# Side-chain changes in a minibinder against acylphosphatase

The target is an acylphosphatase from Planctomycetota.

Target sequence: MIVSKRVVYSGRVQGVGFRYATQELADGFAVAGYVRNLPNGQVEVVAQGAPEEVEAFLAAIARRMTGYIGETSVHDVPAEDFKGFRIRH

Starting binder, 91 residues: MKEEIKKEIKKVIKKIEKLIKGLKDERVRDQVLDLLEDIEIMINRPGNVDKDQVKLSLELMKEDKKKASKENKEAGDLLDELKKLFKKFFK

Computed backbone of the complex, before any changes:
């Protein structure tokens, strides 16, 4: 079973190495998708994989970025044909 | 003094951006662009920058220099120059 989640982070999330940290963490999980800065100052993550892998990956992001994240929004989205996990510009 | 260093950082960033467009390794290209964008955010709002952010950026410039130098020595040399200017700016 594959899930795909779109996560939007608010707070002091740009200019703090968020995208780098997220991509590095993704290497340790079987997830595909991307991380990018949004024009309004938020960060978007789309993570796709087995439910357990996606949940563990998102939990790792939250732990790693403790103190920077103010609010988190999570939505299920349709699966896409991603090749790995990339920083998107 | 800091304004002059900021201008030099922006000039070096533009030079690096131009060179890395030609890198074949997409992950290295993405990581260098990500670092440059973060540095620009940091120098435009330096009051929001803590010591851990400065330390991380210095480590990433060192790593990115090694990776980029494999394809483009000039890009690696410019990342070294950027690192020196960044240290001066946040000293």
């Amino acid at each position: 079973m594959i899930v795909s989640k779109r996560v939007v982070y608010s707070g002091r999330v740009q200019g703090v190495g968020f995208r780098y940290a997220t991509q590095e963490l993704a290497d340790g999980f079987a997830v595909a998708g991307y991380v990018r800065n949004l024009p309004n100052g938020q960060v978007e993550v789309v993570a796709q994989g087995a439910p357990e892998e996606v949940e563990a990956f998102l939990a790792a992001i939250a732990r790693r970025m403790t103190g920077y994240i103010g609010e988190t929004s999570v939505h299920d989205v349709p699966a896409e044909d991603f090749k790995g996990f990339r920083i998107r510009h | 003094m800091k304004e002059e260093i900021k201008k030099e950082i922006k000039k070096v960033i533009k030079k690096i951006e131009k060179l890395i467009k030609g890198l074949k390794d997409e992950r290295v290209r993405d990581q260098v662009l990500d670092l440059l964008e973060d540095i620009e955010i940091m120098i435009n709002r330096p009051g929001n920058v803590d010591k851990d952010q400065v330390k991380l950026s210095l480590e990433l410039m060192k790593e990115d220099k090694k990776k980029a130098s494999k394809e483009n020595k000039e890009a690696g040399d410019l990342l070294d120059e950027l690192k020196k200017l960044f240290k001066k700016f946040f000293k």

None of these binders was made or tested, and all the structures and effects on binding are predictions.

## Around the target's Arg12 and Gly15

The first mutant, Q53N in the binder's third helix, gave a predicted gain in binding. Gln53 had hydrogen-bonded to the target's Arg12 and the backbone of Gly15, and had rested against Val16. Asparagine, shorter by one carbon, kept the bond to Arg12 and exchanged the other contacts for a hydrogen bond to the target's Tyr68. The shorter amide may have fitted more easily between these two side chains. This mutant became the baseline, the design on which further mutations were made and against which they were judged.

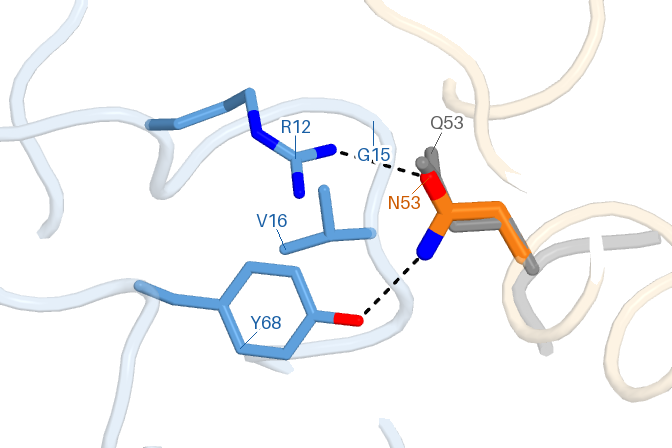
Q53N beside the target's Arg12, Gly15, Val16 and Tyr68, with the old side chain in gray, the new one in orange and target residues in blue. In every panel, a dashed line is a polar contact in that particular model; a bond that most other predictions lack is treated as absent in the text.

With M42S, in the binder's second helix, computed binding went down sharply. Met42 had only grazed the target's Gly15, and serine did the same, so the contacts did not explain the loss. Serine is small and favors helices less than methionine does, which might have mattered. Met42 was retained.

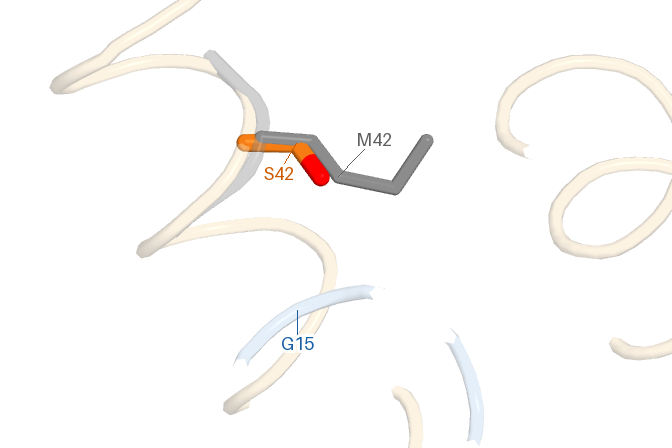
M42S near the target's Gly15.

## The second helix and the target's Arg19 and Asp27

E37Q brought a predicted loss and was set aside. The binder's Glu37 had lain against the target's Arg19, forming a salt bridge with it and a hydrogen bond with the target's His89. Glutamine kept only a hydrogen bond to Arg19. Because the two side chains are nearly the same shape, the missing negative charge was the likely cause.

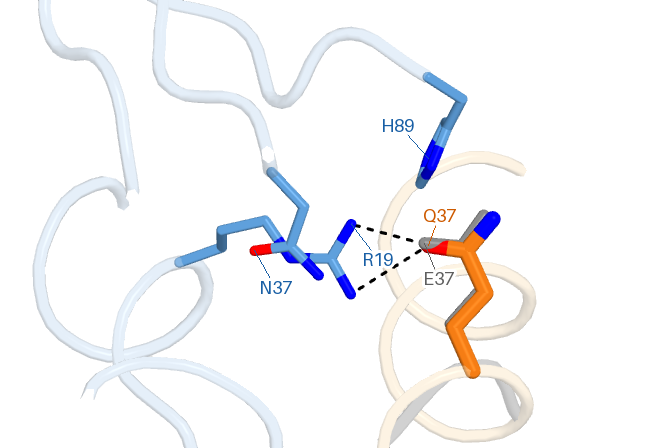
E37Q with the target's Arg19, Asn37 and His89.

Computed binding also went down with R27K, near the start of the same helix. The binder's Arg27 had packed against the target's Gln23 and formed a salt bridge with the target's Asp27, whereas lysine only brushed them. The charge was unchanged, so the reach and broad, flat tip of arginine probably mattered. Arginine stayed.

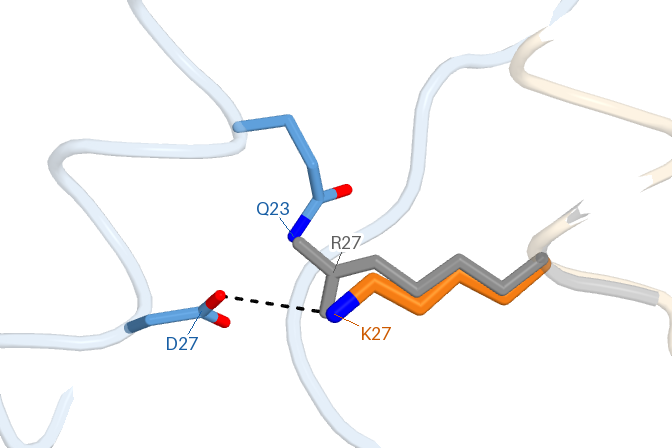
R27K facing the target's Gln23 and Asp27.

The mutation D34A, midway along this helix, produced a predicted gain. The binder's Asp34 had packed against the target's Arg19 and Ile87 and formed a salt bridge with Arg19. Alanine gave up the side-chain contacts with Arg19 but kept a backbone hydrogen bond to it, along with the packing on Ile87. Since the binder's Glu37 and Asp38 also paired with Arg19, this acid may have been dispensable, and a small, nonpolar, helix-favoring residue may have sat better beside isoleucine. The baseline now carried Q53N and D34A.

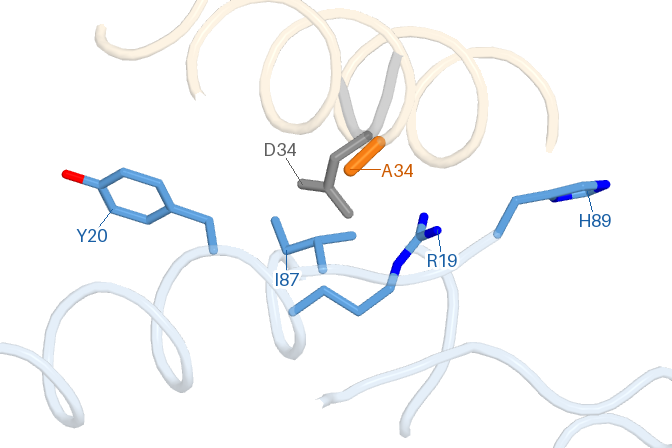
D34A among the target's Arg19, Tyr20, Ile87 and His89.

## The edges of the interface

V54I, in the binder's third helix, left computed binding essentially unchanged. Neither valine nor isoleucine made a lasting contact with the target, and the extra carbon apparently had little to act on. The mutation was not carried forward.

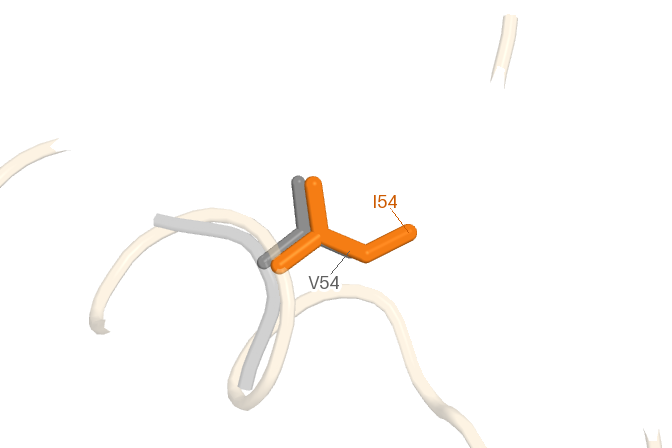
V54I, with no target residue near enough to be drawn.

For E26N, at the start of the second helix, the prediction was also about level with the baseline. The binder's Glu26 had both packed against the target's Arg86 and formed a salt bridge with it, and asparagine kept just the packing. This ion pair seemed to add little, perhaps because the binder's Asp30 offered Arg86 another partner. Glu26 remained.

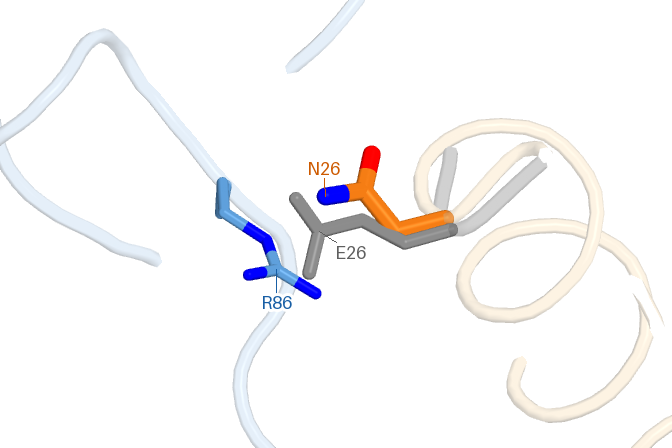
E26N beside the target's Arg86.

At the next binder position, R27M caused a large predicted loss and was rejected. Methionine still packed against the target's Gln23, as arginine had, and it touched the target's Arg86 as well, but it could form no salt bridge with the target's Asp27. Nonpolar contact was apparently a poor substitute for that pairing.

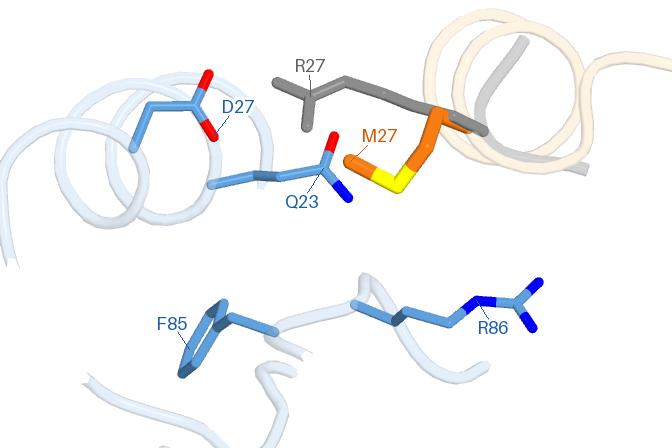
R27M with the target's Gln23, Asp27, Phe85 and Arg86.

R27K was then made again, on the baseline containing Ala34, and computed binding went down steeply. The packing on the target's Gln23 and the salt bridge with its Asp27 gave way to a glancing contact with Asp27. Why the loss was larger this time was unclear, but both replacements tried here had broken the same salt bridge, suggesting that arginine was particularly suited to making it. Arg27 was kept.

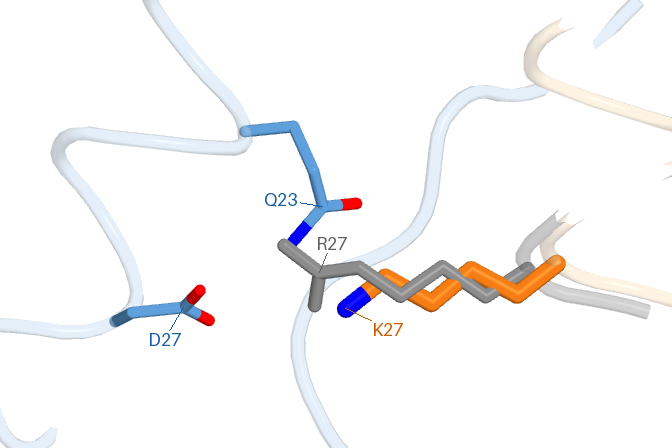
R27K on the Ala34 baseline, with the target's Gln23 and Asp27.

## Along the target's surface from Arg12 to Tyr20

D50E, in the loop between the binder's second and third helices, led to a predicted loss. Glutamate preserved the salt bridge that Asp50 had made with the target's Arg12, but the hydrogen bonds to Arg12 from the binder's Asn48 backbone and from Asn53 disappeared. The longer acid probably held the arginine where its other partners could not reach it, so that a conservative change disturbed a whole network. Asp50 stayed in the baseline.

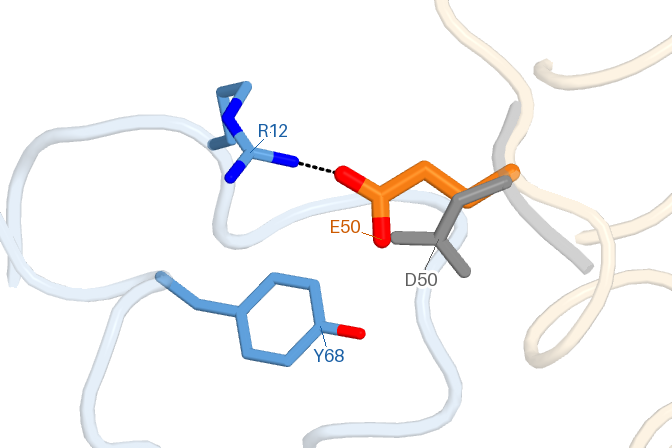
D50E near the target's Arg12 and Tyr68.

Computed binding went far down with D38M, in the second helix, and the mutant was dropped. The binder's Asp38 had packed against the target's Gly15, accepted hydrogen bonds from the backbone of Gly15 and Gly17, and formed a salt bridge with Arg19. Methionine merely packed against Gly15 and Val16, and the backbone bond from the binder's Ala34 to Arg19 was lost too. Glycine-rich loops often present backbone NH groups that cradle an anion, and methionine probably covered these groups without satisfying them.

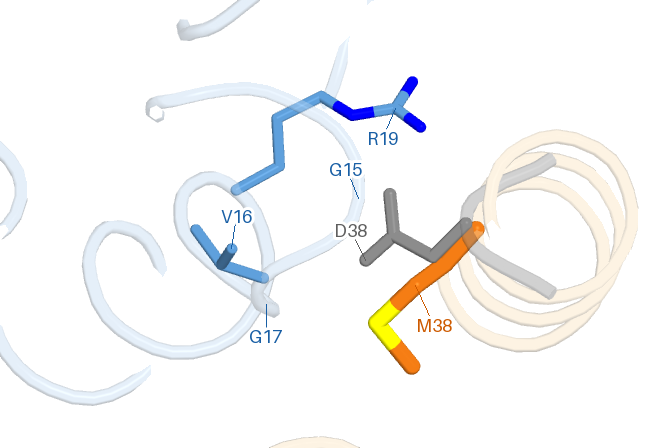
D38M against the target's Gly15, Val16, Gly17 and Arg19.

A large predicted loss followed L60F, in the third helix. Both leucine and phenylalanine packed against the target's Tyr20. In the mutant, the binder's Asp64 also touched and hydrogen-bonded to Tyr20, and the binder's Arg29 no longer lay close to the like-charged Arg86 of the target. These seemingly helpful changes did not account for the result, although the rigid ring may have been too bulky for the space. Leucine was retained.

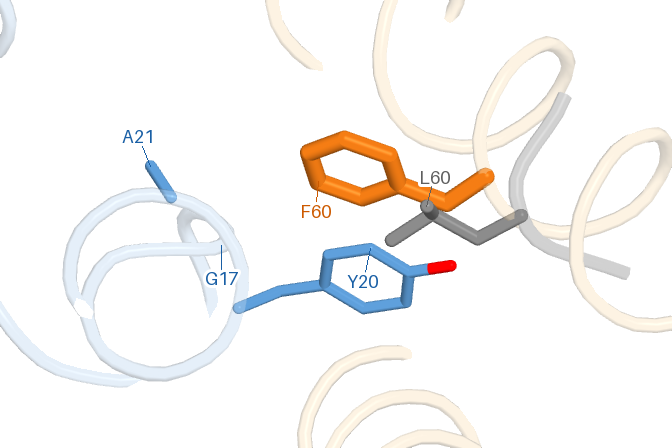
L60F with the target's Gly17, Tyr20 and Ala21.

E37W, in the second helix, also gave a large predicted loss and was discarded. The binder's Glu37 had formed a salt bridge with the target's Arg19, but the mutant could not be placed on the target with confidence, so the contacts of tryptophan were unknown. As with glutamine, the charge had been removed, and the added bulk may have made matters worse.

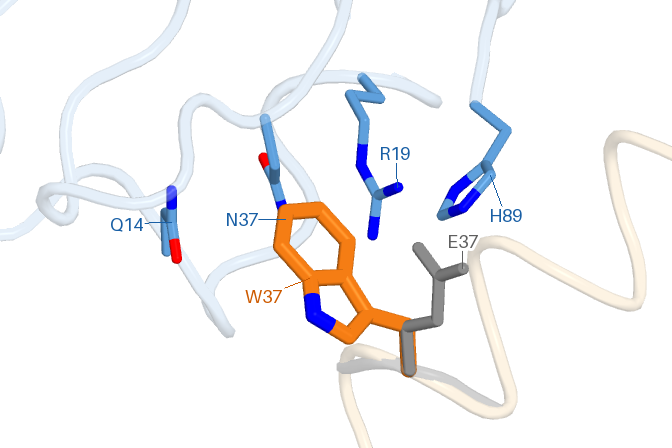
E37W laid onto the baseline's pose, with the target's Gln14, Arg19, Asn37 and His89.

One turn further along, I41E sent computed binding sharply down. The binder's Ile41 had covered the target's Gln14 and Gly15, while glutamate packed against Gly15 alone. Elsewhere, the binder's Gln31 lost its hydrogen bond to the target's Gln23, the binder's Arg27 gained one to the Gln23 backbone, and the binder's Arg29 was no longer near the target's Arg86. An unpaired charge in place of a nonpolar surface was a plausible cause, possibly shifting the whole helix. Ile41 was kept.

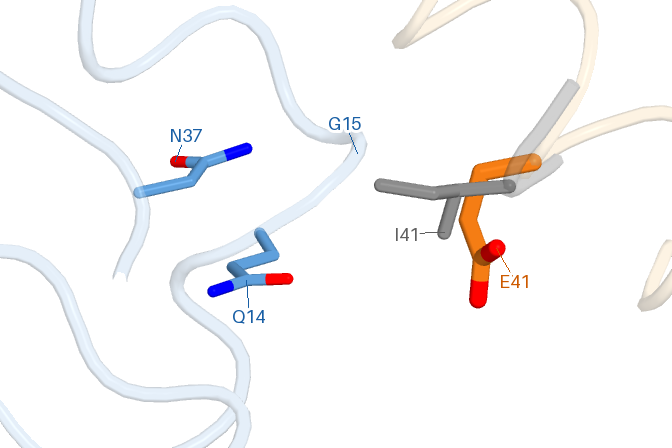
I41E with the target's Gln14, Gly15 and Asn37.

## Beside the target's Arg86, Tyr68 and glycine-rich loop

E26D made no appreciable difference to computed binding and was not adopted. The shorter acid still packed against the target's Arg86 but lacked the salt bridge made by the binder's Glu26, while the binder's Glu37 regained a hydrogen bond to the target's His89. As with asparagine, the bridge from this position appeared to be optional.

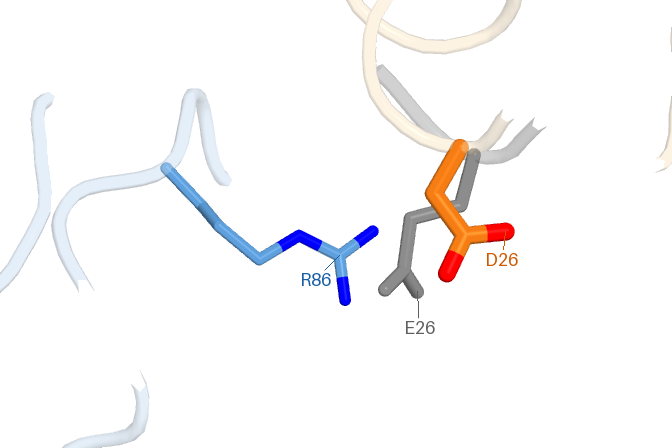
E26D beside the target's Arg86.

N53D, in the third helix, yielded neither a predicted gain nor a loss. Aspartate kept the hydrogen bond that the binder's Asn53 had made to the target's Tyr68, and turned the bond to the target's Arg12 into a salt bridge. With the binder's Asp50 already paired to Arg12, a short side chain able to accept hydrogen bonds may have been all that was needed. Asn53 remained.

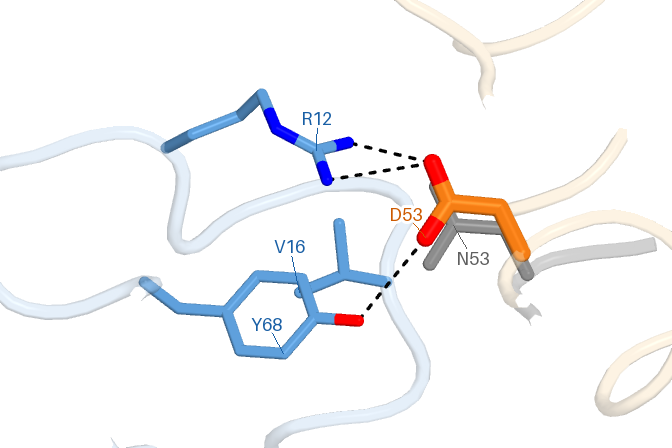
N53D with the target's Arg12, Val16 and Tyr68.

Computed binding went down with L56I, in the same helix. The binder's Leu56 had lightly touched the target's Val16 and Gly17, and isoleucine made no stable contact. New hydrogen bonds from the binder's Asp64 and Lys67 to the target's Tyr20 did not make up the difference. Isoleucine branches nearer the backbone and may have altered the helix's packing, though the contacts gave no firm explanation. Leu56 stayed.

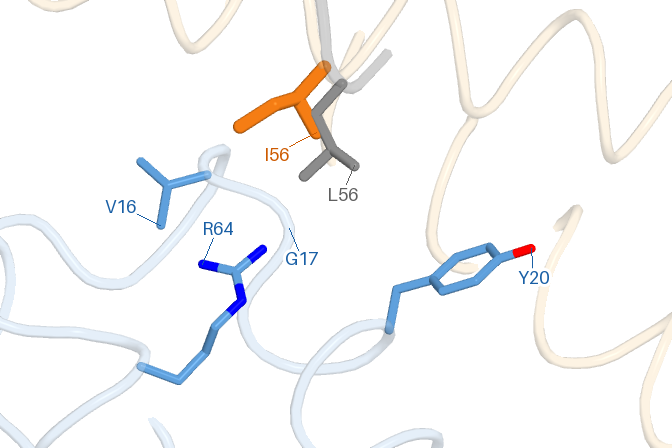
L56I with the target's Val16, Gly17, Tyr20 and Arg64.

The mutant N53K showed a large predicted loss and was rejected. Where the binder's Asn53 had hydrogen-bonded to the target's Arg12 and Tyr68, lysine packed against Val16 and Tyr68 and put a positive charge beside Arg12. The binder's Asn48 and Asp50 both lost their hold on that arginine, although its Asp64 gained a hydrogen bond to the target's Tyr20. Charge repulsion probably broke up a network that had accommodated either asparagine or aspartate.

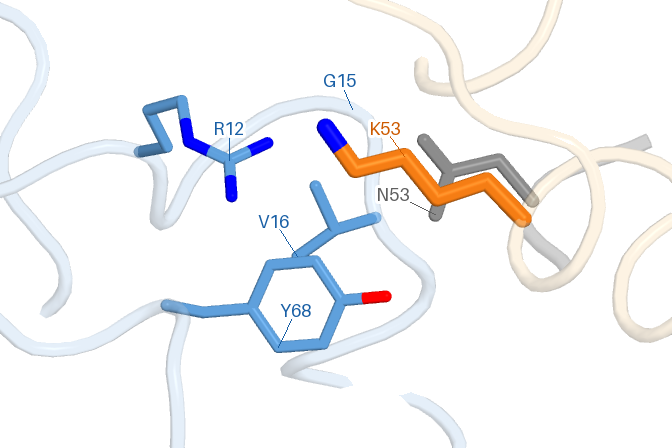
N53K with the target's Arg12, Gly15, Val16 and Tyr68.

With M42Q, in the second helix, computed binding went up. The binder's Met42 had scarcely reached the target's Gly15, whereas glutamine formed a hydrogen bond with its backbone. Glutamine combines roughly the length of methionine with a polar tip, and serine, though also polar, had presumably been too short to make this bond. The mutation joined the baseline.

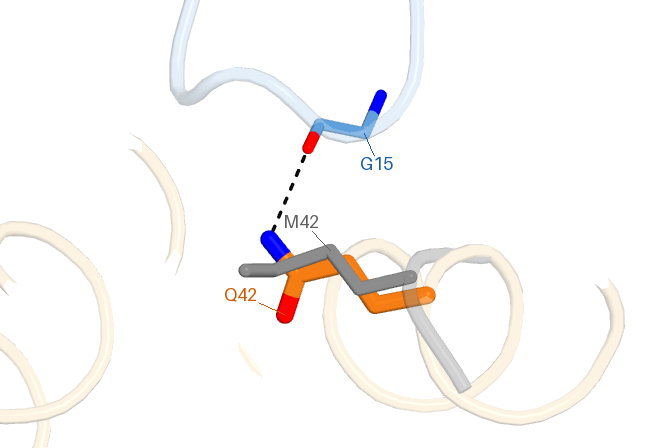
M42Q beside the target's Gly15.

## What the target wants from a binder

The best design combined D34A, M42Q and Q53N. It showed a large predicted gain over the starting binder, and its interface was modelled with confidence.

Final sequence: MKEEIKKEIKKVIKKIEKLIKGLKDERVRDQVLALLEDIEIQINRPGNVDKDNVKLSLELMKEDKKKASKENKEAGDLLDELKKLFKKFFK

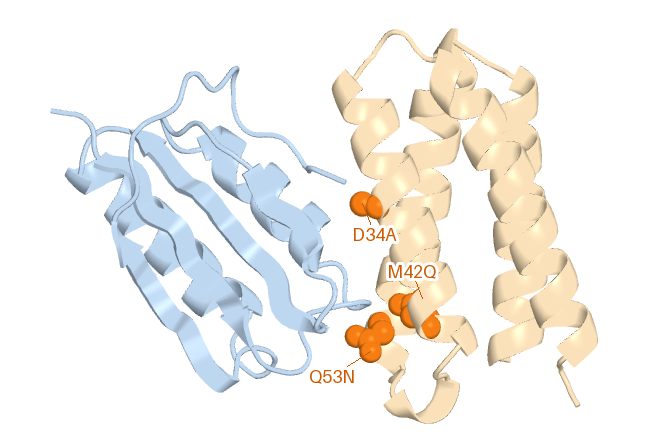
The whole final complex, with the target in pale blue, the binder in pale orange and the side chains that differ from the start as orange spheres.

The predictions favored a binder whose second helix carried most of the interface. Asp38 supplied an acid for the target's Gly15 and Gly17 backbone and for its Arg19, and Glu37 also paired with Arg19. Around these acids, the binder did best with a small alanine at 34 against the target's Ile87, a nonpolar isoleucine at 41 over Gln14 and Gly15, and a glutamine at 42 long enough to reach the Gly15 backbone. At binder position 27, arginine was preferred opposite the target's Asp27.

Near the target's Arg12, the predictions favored short partners on the binder: aspartate at 50, and asparagine or aspartate at 53, which also reached the target's Tyr68. Leucine was preferred at binder positions 56 and 60, the latter against the target's Tyr20. Binder positions 26 and 54 tolerated the changes tried.

The predictions argued against removing the binder's acids at 37 or 38, replacing its Arg27, lengthening its Asp50 or shortening residue 42 to serine. They also disfavored an acid at 41, a positive charge at 53, and bulky aromatic rings at 37 or 60.